Engineer: This site on the sulfurtransferase TusB from Candidatus Hamiltonella defensa mixes aromatic and aliphatic side chains with charges of both signs and polar backbone groups. How does a binder cover the greasy parts without leaving the polar ones unsatisfied?

The target sequence is: MLYTLSRSPYRADCLALSHFLSKDDDLLFMQDGVIALLNKSYFFKCHELTNVFILEEDLMARGLQFFMPKEARRINYQDFVQLTIKHKQHIAW

The starting minibinder, 86 residues long, is: MSLLEVAANPRYVPAFRAIRDARRTMSDAEIERSADRVVALAPVEATGILVRLLRDDARRGGPPKAPNLFRFLRALERRYGALAHQ

Backbone model:
């Protein structure tokens, strides 16, 4: 399943999302959702649970490209389209 | 009770996992059994919090992207509505 996170989440939403993730899922941080990854503990929790991606265009637009963990997989818009094709079901978080 | 209290309580992790599994491709019978599992694992108040979470997800995602979410949400709402009127 593809999860897209496009808003800066509250702590309750972060905890709820962590219960839904599995190793077969892809989690994409995009738009204002990329701000959540300034919290290193939250990034590493998600990275442990599933496959984590960050839309690089949204990082660069916010000046965050130098603050993200090196373990974070940065993707372009074409890669995002491929993620939407890979998964039959998508949930915007 | 709040979503934070429900999400942070280890007792309710199996209810979240049942919701996760119900969001995948499932038959109508599997969706009904998953809804039964949620109401068995969580008390009425916690079930109400989970229904609200799923309604918010449905508003964000919409049926074309997560068709099983809407089927499951209706199944869970029927059970919650029955419990809440008692």
């Amino acid at each position: 399943m593809l999860y897209t996170l496009s808003r800066s989440p509250y702590r309750a939403d972060c905890l709820a999302l962590s219960h839904f993730l599995s190793k077969d899922d892809d989690l994409l941080f995009m738009q204002d959702g990329v701000i959540a990854l300034l919290n290193k503990s939250y990034f590493f929790k998600c990275h442990e649970l599933t496959n984590v991606f960050i839309l690089e265009e949204d990082l660069m637009a916010r000046g965050l490209q130098f603050f993200m963990p090196k373990e974070a997989r940065r993707i372009n818009y074409q890669d995002f389209v491929q993620l939407t094709i890979k998964h039959k079901q998508h949930i915007a978080w | 009770m709040s979503l934070l209290e429900v999400a942070a309580n280890p007792r309710y992790v199996p209810a979240f996992r049942a919701i996760r599994d119900a969001r995948r491709t499932m038959s109508d019978a599997e969706i009904e059994r998953s809804a039964d599992r949620v109401v068995a694992l969580a008390p009425v108040e916690a079930t109400g919090i989970l229904v609200r979470l799923l309604r918010d997800d449905a508003r964000r995602g919409g049926p074309p992207k997560a068709p099983n979410l809407f089927r499951f949400l209706r199944a869970l709402e029927r059970r919650y509505g029955a419990l809440a009127h008692q």

Analyst: We can approach that by comparing each variant with the running best, which at first is the starting design. All the structures and changes in binding here come from computation, and none is a measurement.

Engineer: What does R24P do in the binder's second helix?

Analyst: It ranks lower. Binder R24 forms a hydrogen bond to target S22 and a salt bridge with target D25. Proline can make neither, and the variant has no reliably predicted position on the target. Proline also lacks the backbone NH that a helix uses for hydrogen bonding, so local distortion may contribute.

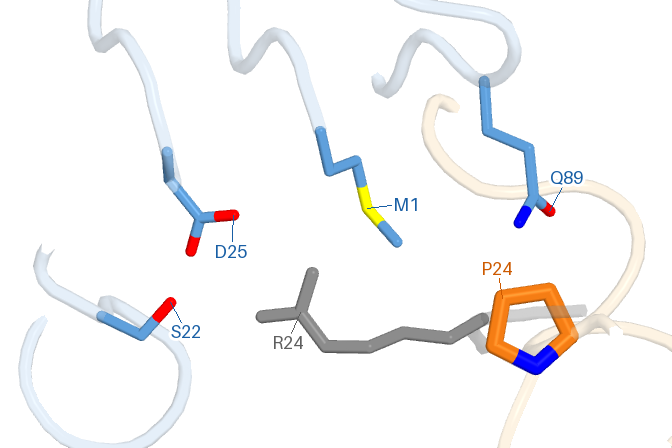
R24P laid onto the earlier design's pose, with the old side chain gray, the new one orange, and target residues including S22 and D25 blue. In every panel, a dashed line is a polar contact in that particular model; a bond that most other predictions lack is treated as absent in the text.

Engineer: And R20K/R23L, on the same helix?

Analyst: The pair comes out behind in the prediction. Both arginines lie against target F20, and R23 also touches target M1 and I91 and has a backbone hydrogen bond with target Q89. Lysine keeps the charge without the flat guanidinium group, while leucine gives up charge and reach. The new pose is uncertain, and either replacement could be responsible.

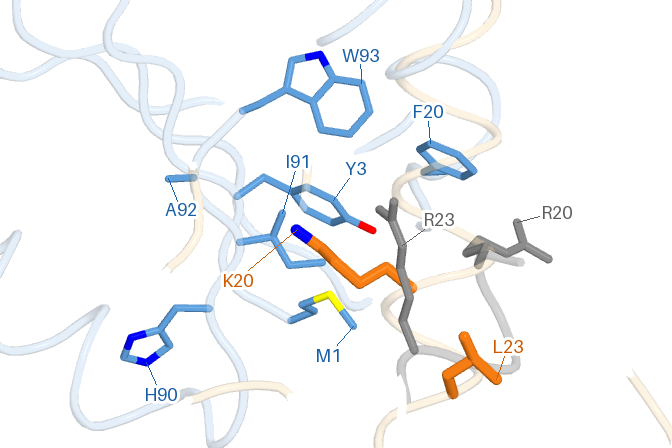
R20K/R23L laid onto the earlier design's pose, near target M1, F20 and I91.

Engineer: How does D57V fare in the fourth helix?

Analyst: It is predicted to boost binding and becomes the running best. Aspartate and valine both rest against target W93, but valine probably suits the indole ring better because it has no charge to pull out of water. Elsewhere, binder N68 gains contact with target Q89.

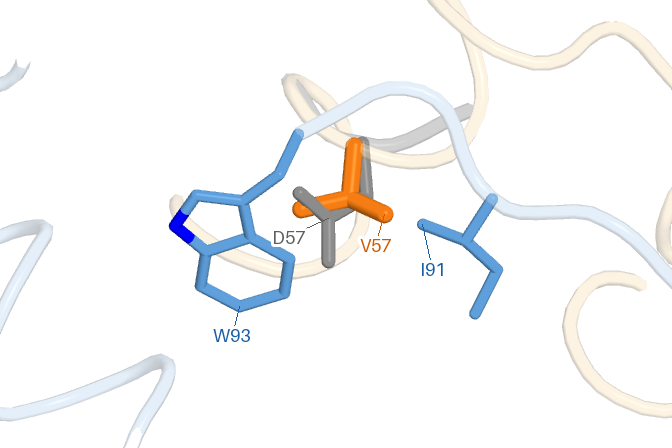
D57V beside target I91 and W93.

Engineer: What about R20M, in the second helix?

Analyst: That ranks far lower. The arginine lies against target F20, and with methionine the binder cannot be placed with confidence. A long nonpolar chain is apparently no substitute. Arginine can attract an aromatic ring through its positive charge, though that explanation is an inference.

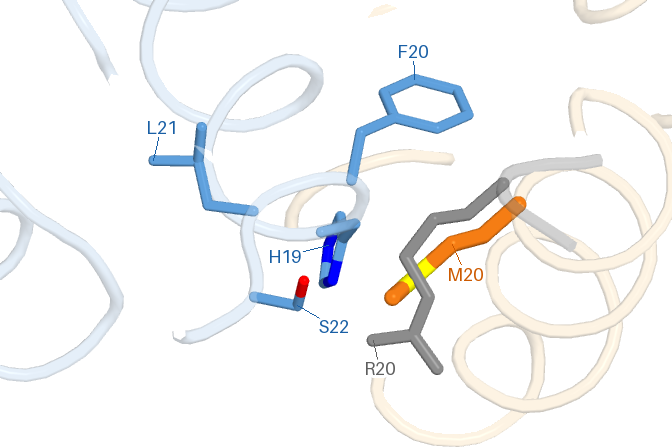
R20M with target H19, F20, L21 and S22.

Engineer: Does L4Y, in the first helix, change anything?

Analyst: The ranking is about the same, so leucine stays. It contacts target R11 and A12. Tyrosine keeps both, adds a hydrogen bond to that arginine and reaches target L15, yet these additions bring no clear predicted benefit.

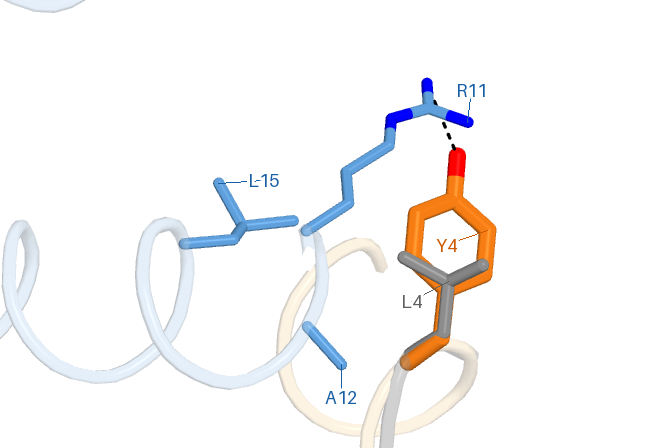
L4Y with target R11, A12 and L15.

Engineer: And next door, L3F?

Analyst: It comes out far behind in the prediction. Binder L3 sits against target A12, whereas the phenylalanine variant has no dependable pose. A small alanine allows a close approach, which may leave too little room for a rigid ring.

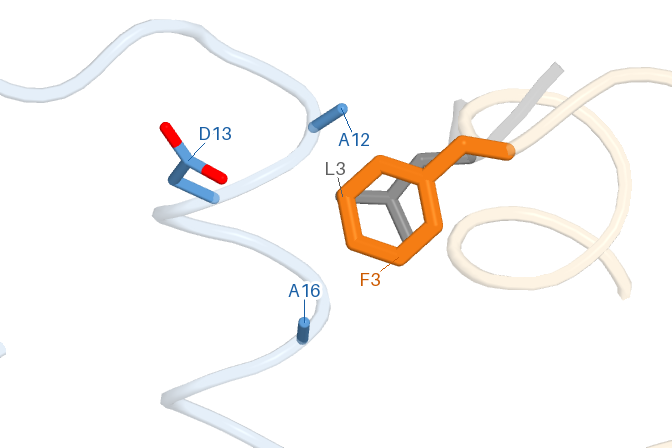
L3F near target A12, D13 and A16.

Engineer: What happens with I19V/L53F, spanning the second and fourth helices?

Analyst: The combination is predicted to diminish binding sharply. Binder I19 and L53 both meet target F20, and L53 also meets target W93. One replacement shrinks a side chain in this cluster and the other enlarges one. The resulting complex is uncertain, and this variant alone cannot separate their effects.

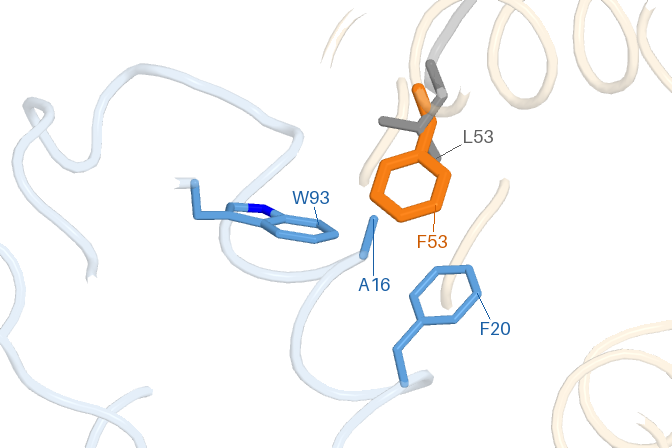
The L53F replacement with target A16, F20 and W93.

Engineer: And I19V by itself?

Analyst: It ranks about level with the running best and is not kept. Valine still reaches target F20 with one carbon fewer. That points to L53F, alone or in combination, as the trouble in the pair, perhaps because it crowds the target's aromatic rings.

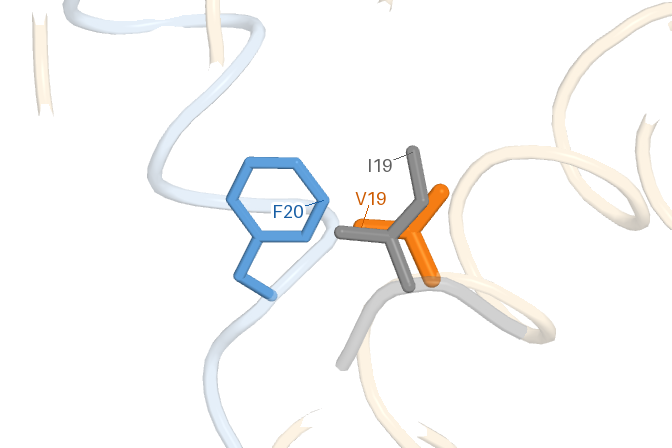
I19V beside target F20.

Engineer: How about V13H/A66E, in the second helix and the loop before the fifth?

Analyst: This variant ranks much lower, with no trustworthy placement. Binder V13 only grazes target H19, and binder A66 only brushes the target strand from Q89 to I91. Larger, more polar side chains may fit poorly at these margins, but neither replacement can be singled out.

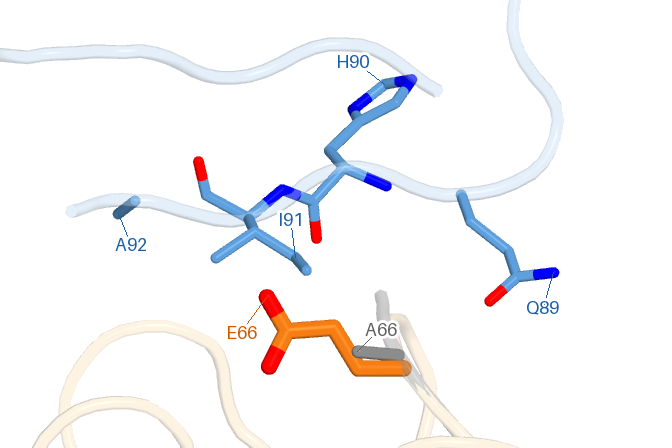
The A66E replacement alongside target Q89, H90, I91 and A92.

Engineer: What does R60T do in the fourth helix?

Analyst: It comes out behind in the prediction. Binder R60 lies near the like charge of target R7, but it contacts target A92 and W93 and hydrogen-bonds to the A92 backbone. Threonine keeps the A92 interactions and loses W93, while binder L4 loses target R11. The lost packing may outweigh any relief from repulsion.

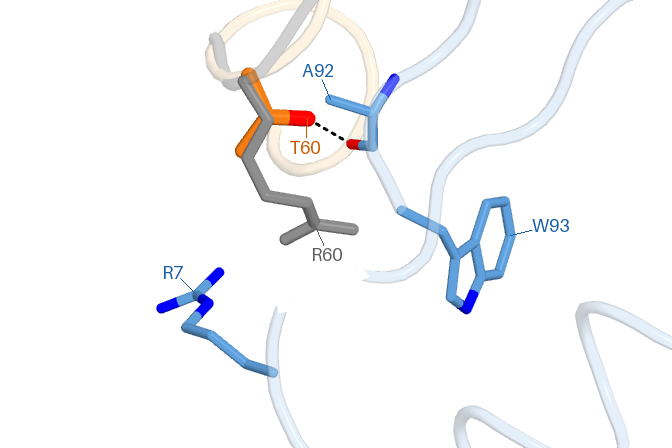
R60T with target R7, A92 and W93.

Engineer: And D56R/G61T, also in that helix?

Analyst: Together they rank far higher, and both join D57V in the running best. Binder D56 has no stable partner on the target, whereas R56 forms a salt bridge with target D13. Binder G61 scarcely reaches target A92, whereas T61 hydrogen-bonds to its backbone. Both new polar contacts plausibly help, although their shares are unknown.

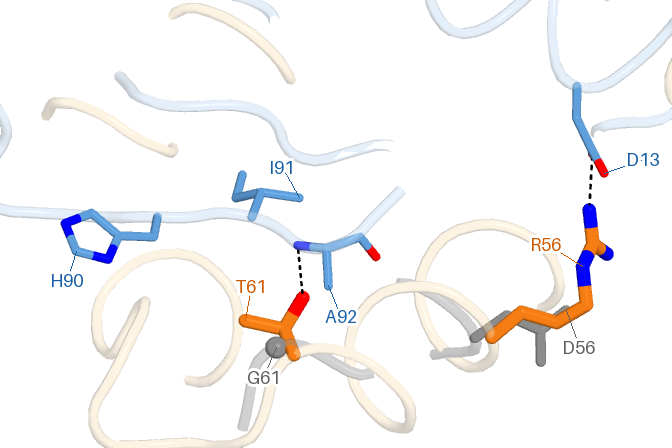
D56R/G61T with target D13, H90, I91 and A92.

Engineer: What comes of R60E/L69F, in the fourth and fifth helices?

Analyst: It is predicted to diminish binding. Binder E60 forms a salt bridge with target R7 and touches target A92, but gives up arginine's packing against target W93 and its hydrogen bonds to the A92 and W93 backbone. Binder L69 just skims target Q89, while F69 contacts target I91. That isoleucine also gains binder T61 and loses binder R23. As with threonine, losing W93 may matter, though the second replacement clouds that reading.

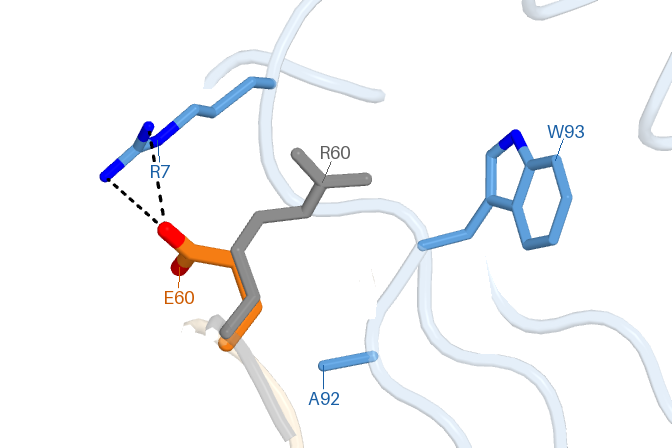
The R60E replacement with target R7, A92 and W93.

Engineer: How does F16N fare in the second helix?

Analyst: It falls far behind in the prediction. The binder's phenylalanine spans target A16, H19 and F20. Asparagine is smaller and polar, so it probably cannot cover that stretch of helix, and no convincing pose emerges.

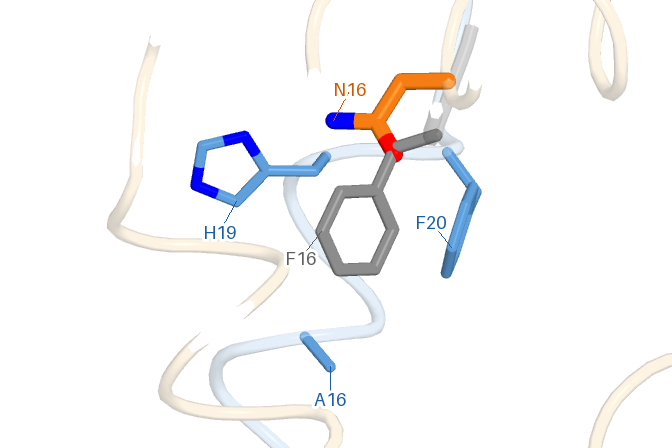
F16N facing target A16, H19 and F20.

Engineer: And R24Y, further along?

Analyst: Predicted binding is essentially unchanged, so arginine stays. Tyrosine trades the hydrogen bond to target S22 and the salt bridge with target D25 for a hydrogen bond to D25. Binder R23 leaves target F20, takes over the salt bridge and touches target M1, while binder R17 gains a hydrogen bond to the backbone of target H19. This rearrangement may compensate in a way that proline does not allow.

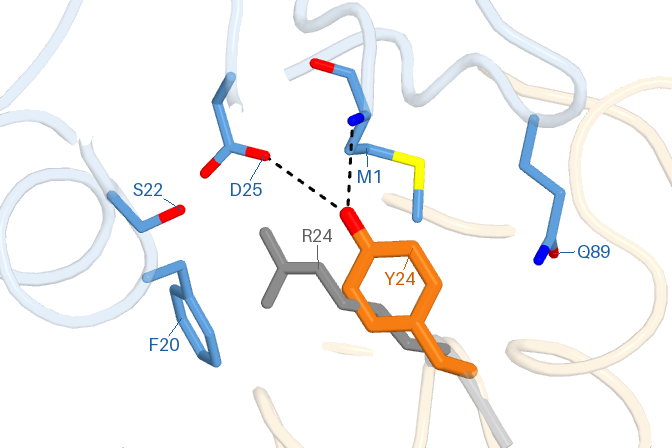
R24Y among target M1, F20, S22, D25 and Q89.

Engineer: What about R20E on that helix?

Analyst: It ranks far lower. Glutamate puts a negative charge where arginine meets target F20, and the binder's placement becomes unreliable. Since neutral methionine also fares badly, losing the arginine itself seems a better explanation than charge reversal alone.

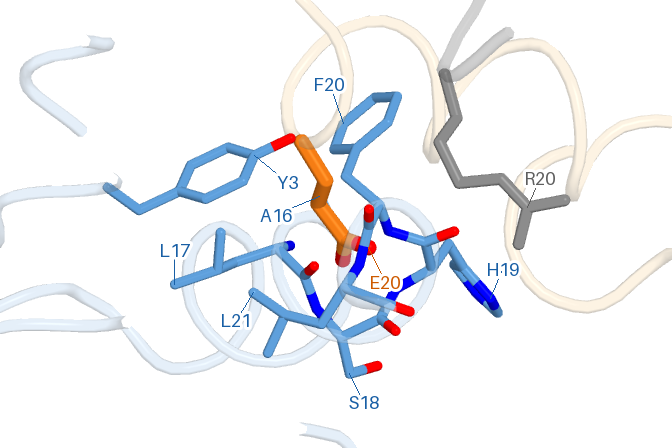
R20E laid onto the earlier design's pose, near target H19, F20 and L21.

Engineer: How does L3S/V57L compare, in the first and fourth helices?

Analyst: This pair is predicted to diminish binding greatly. Binder S3 hardly reaches target A12, which leucine covers. Binder L57 still contacts target W93, but binder L53 loses that ring and binder R60 loses its hydrogen bond to the target A92 backbone. A gap at position 3, crowding at 57, or both could explain it.

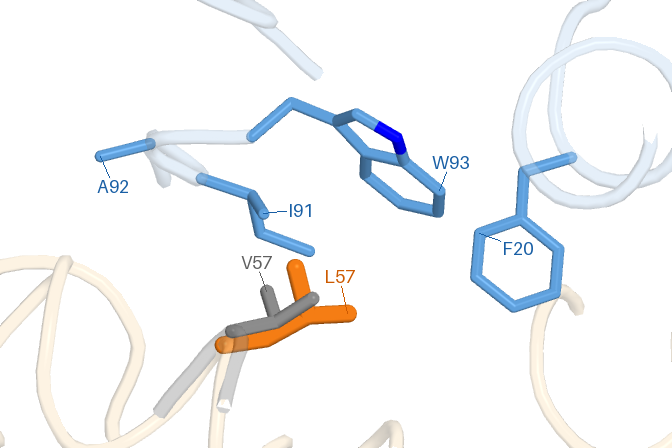
The V57L replacement with target F20, I91, A92 and W93.

Engineer: And M26D, in the loop after the second helix?

Analyst: It comes out ahead in the prediction and is carried forward. Methionine has no lasting contact with the target, while aspartate forms a salt bridge with target K88. The gain probably comes from giving that lysine a complementary charge.

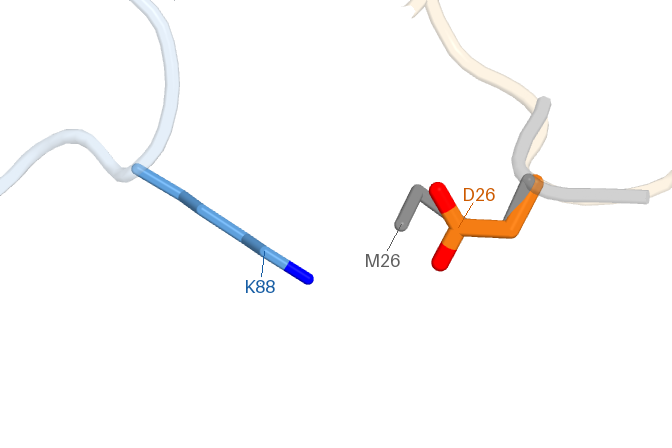
M26D beside target K88.

Engineer: What does K65S do in the loop before the fifth helix?

Analyst: It leaves the ranking about where it is, and lysine is retained. Both residues rest against target H90 and form a backbone-to-backbone hydrogen bond with it. That bond needs no particular side chain, which may explain the tolerance.

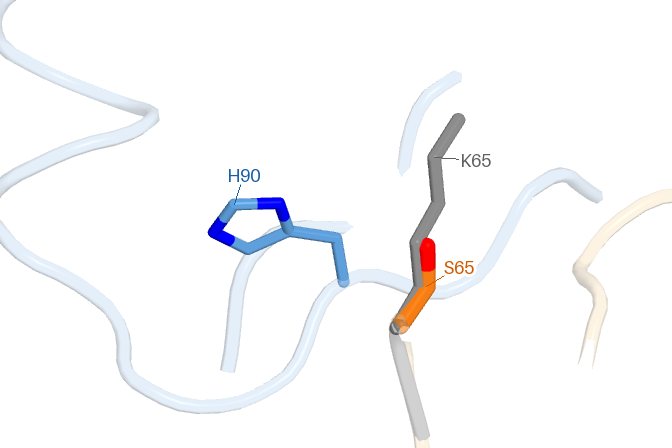
K65S beside target H90.

Engineer: Which design is best overall?

Analyst: The one carrying M26D/D56R/V57 in place of the starting residues, together with G61T: in full, M26D/D56R/D57V/G61T. It ranks far above the start, and its interface is predicted with confidence.

Its sequence is: MSLLEVAANPRYVPAFRAIRDARRTDSDAEIERSADRVVALAPVEATGILVRLLRRVARRTGPPKAPNLFRFLRALERRYGALAHQ

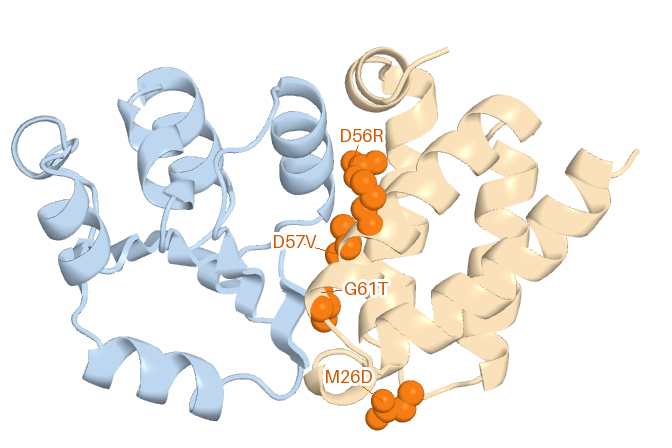
The whole final complex, with the target pale blue, the binder pale orange and the side chains that differ from the start as orange spheres.

Engineer: So what does this target want from a binder?

Analyst: The predictions favor a closely fitted nonpolar center. Binder L3 and L4 cover target A12, binder F16, I19, R20 and R23 gather around target F20, and binder L53 and V57 meet target W93. Position 16 appears to need a large nonpolar group, position 20 arginine, and position 57 a compact hydrophobic side chain.

Around that center, they favor complementary charges: binder D26 with target K88, binder R56 with target D13, and binder R24 with target D25. Binder R60, T61 and K65 hydrogen-bond to the backbone of the target's C-terminal strand, with arginine preferred at 60 despite the nearby positive charge.

They tolerate tyrosine at binder positions 4 and 24, valine at 19 and serine at 65, without rewarding them. They argue against proline at 24, asparagine at 16, methionine or glutamate at 20, and phenylalanine at 3 and probably 53. An added contact seems most useful when the existing packing around target F20 and W93 survives.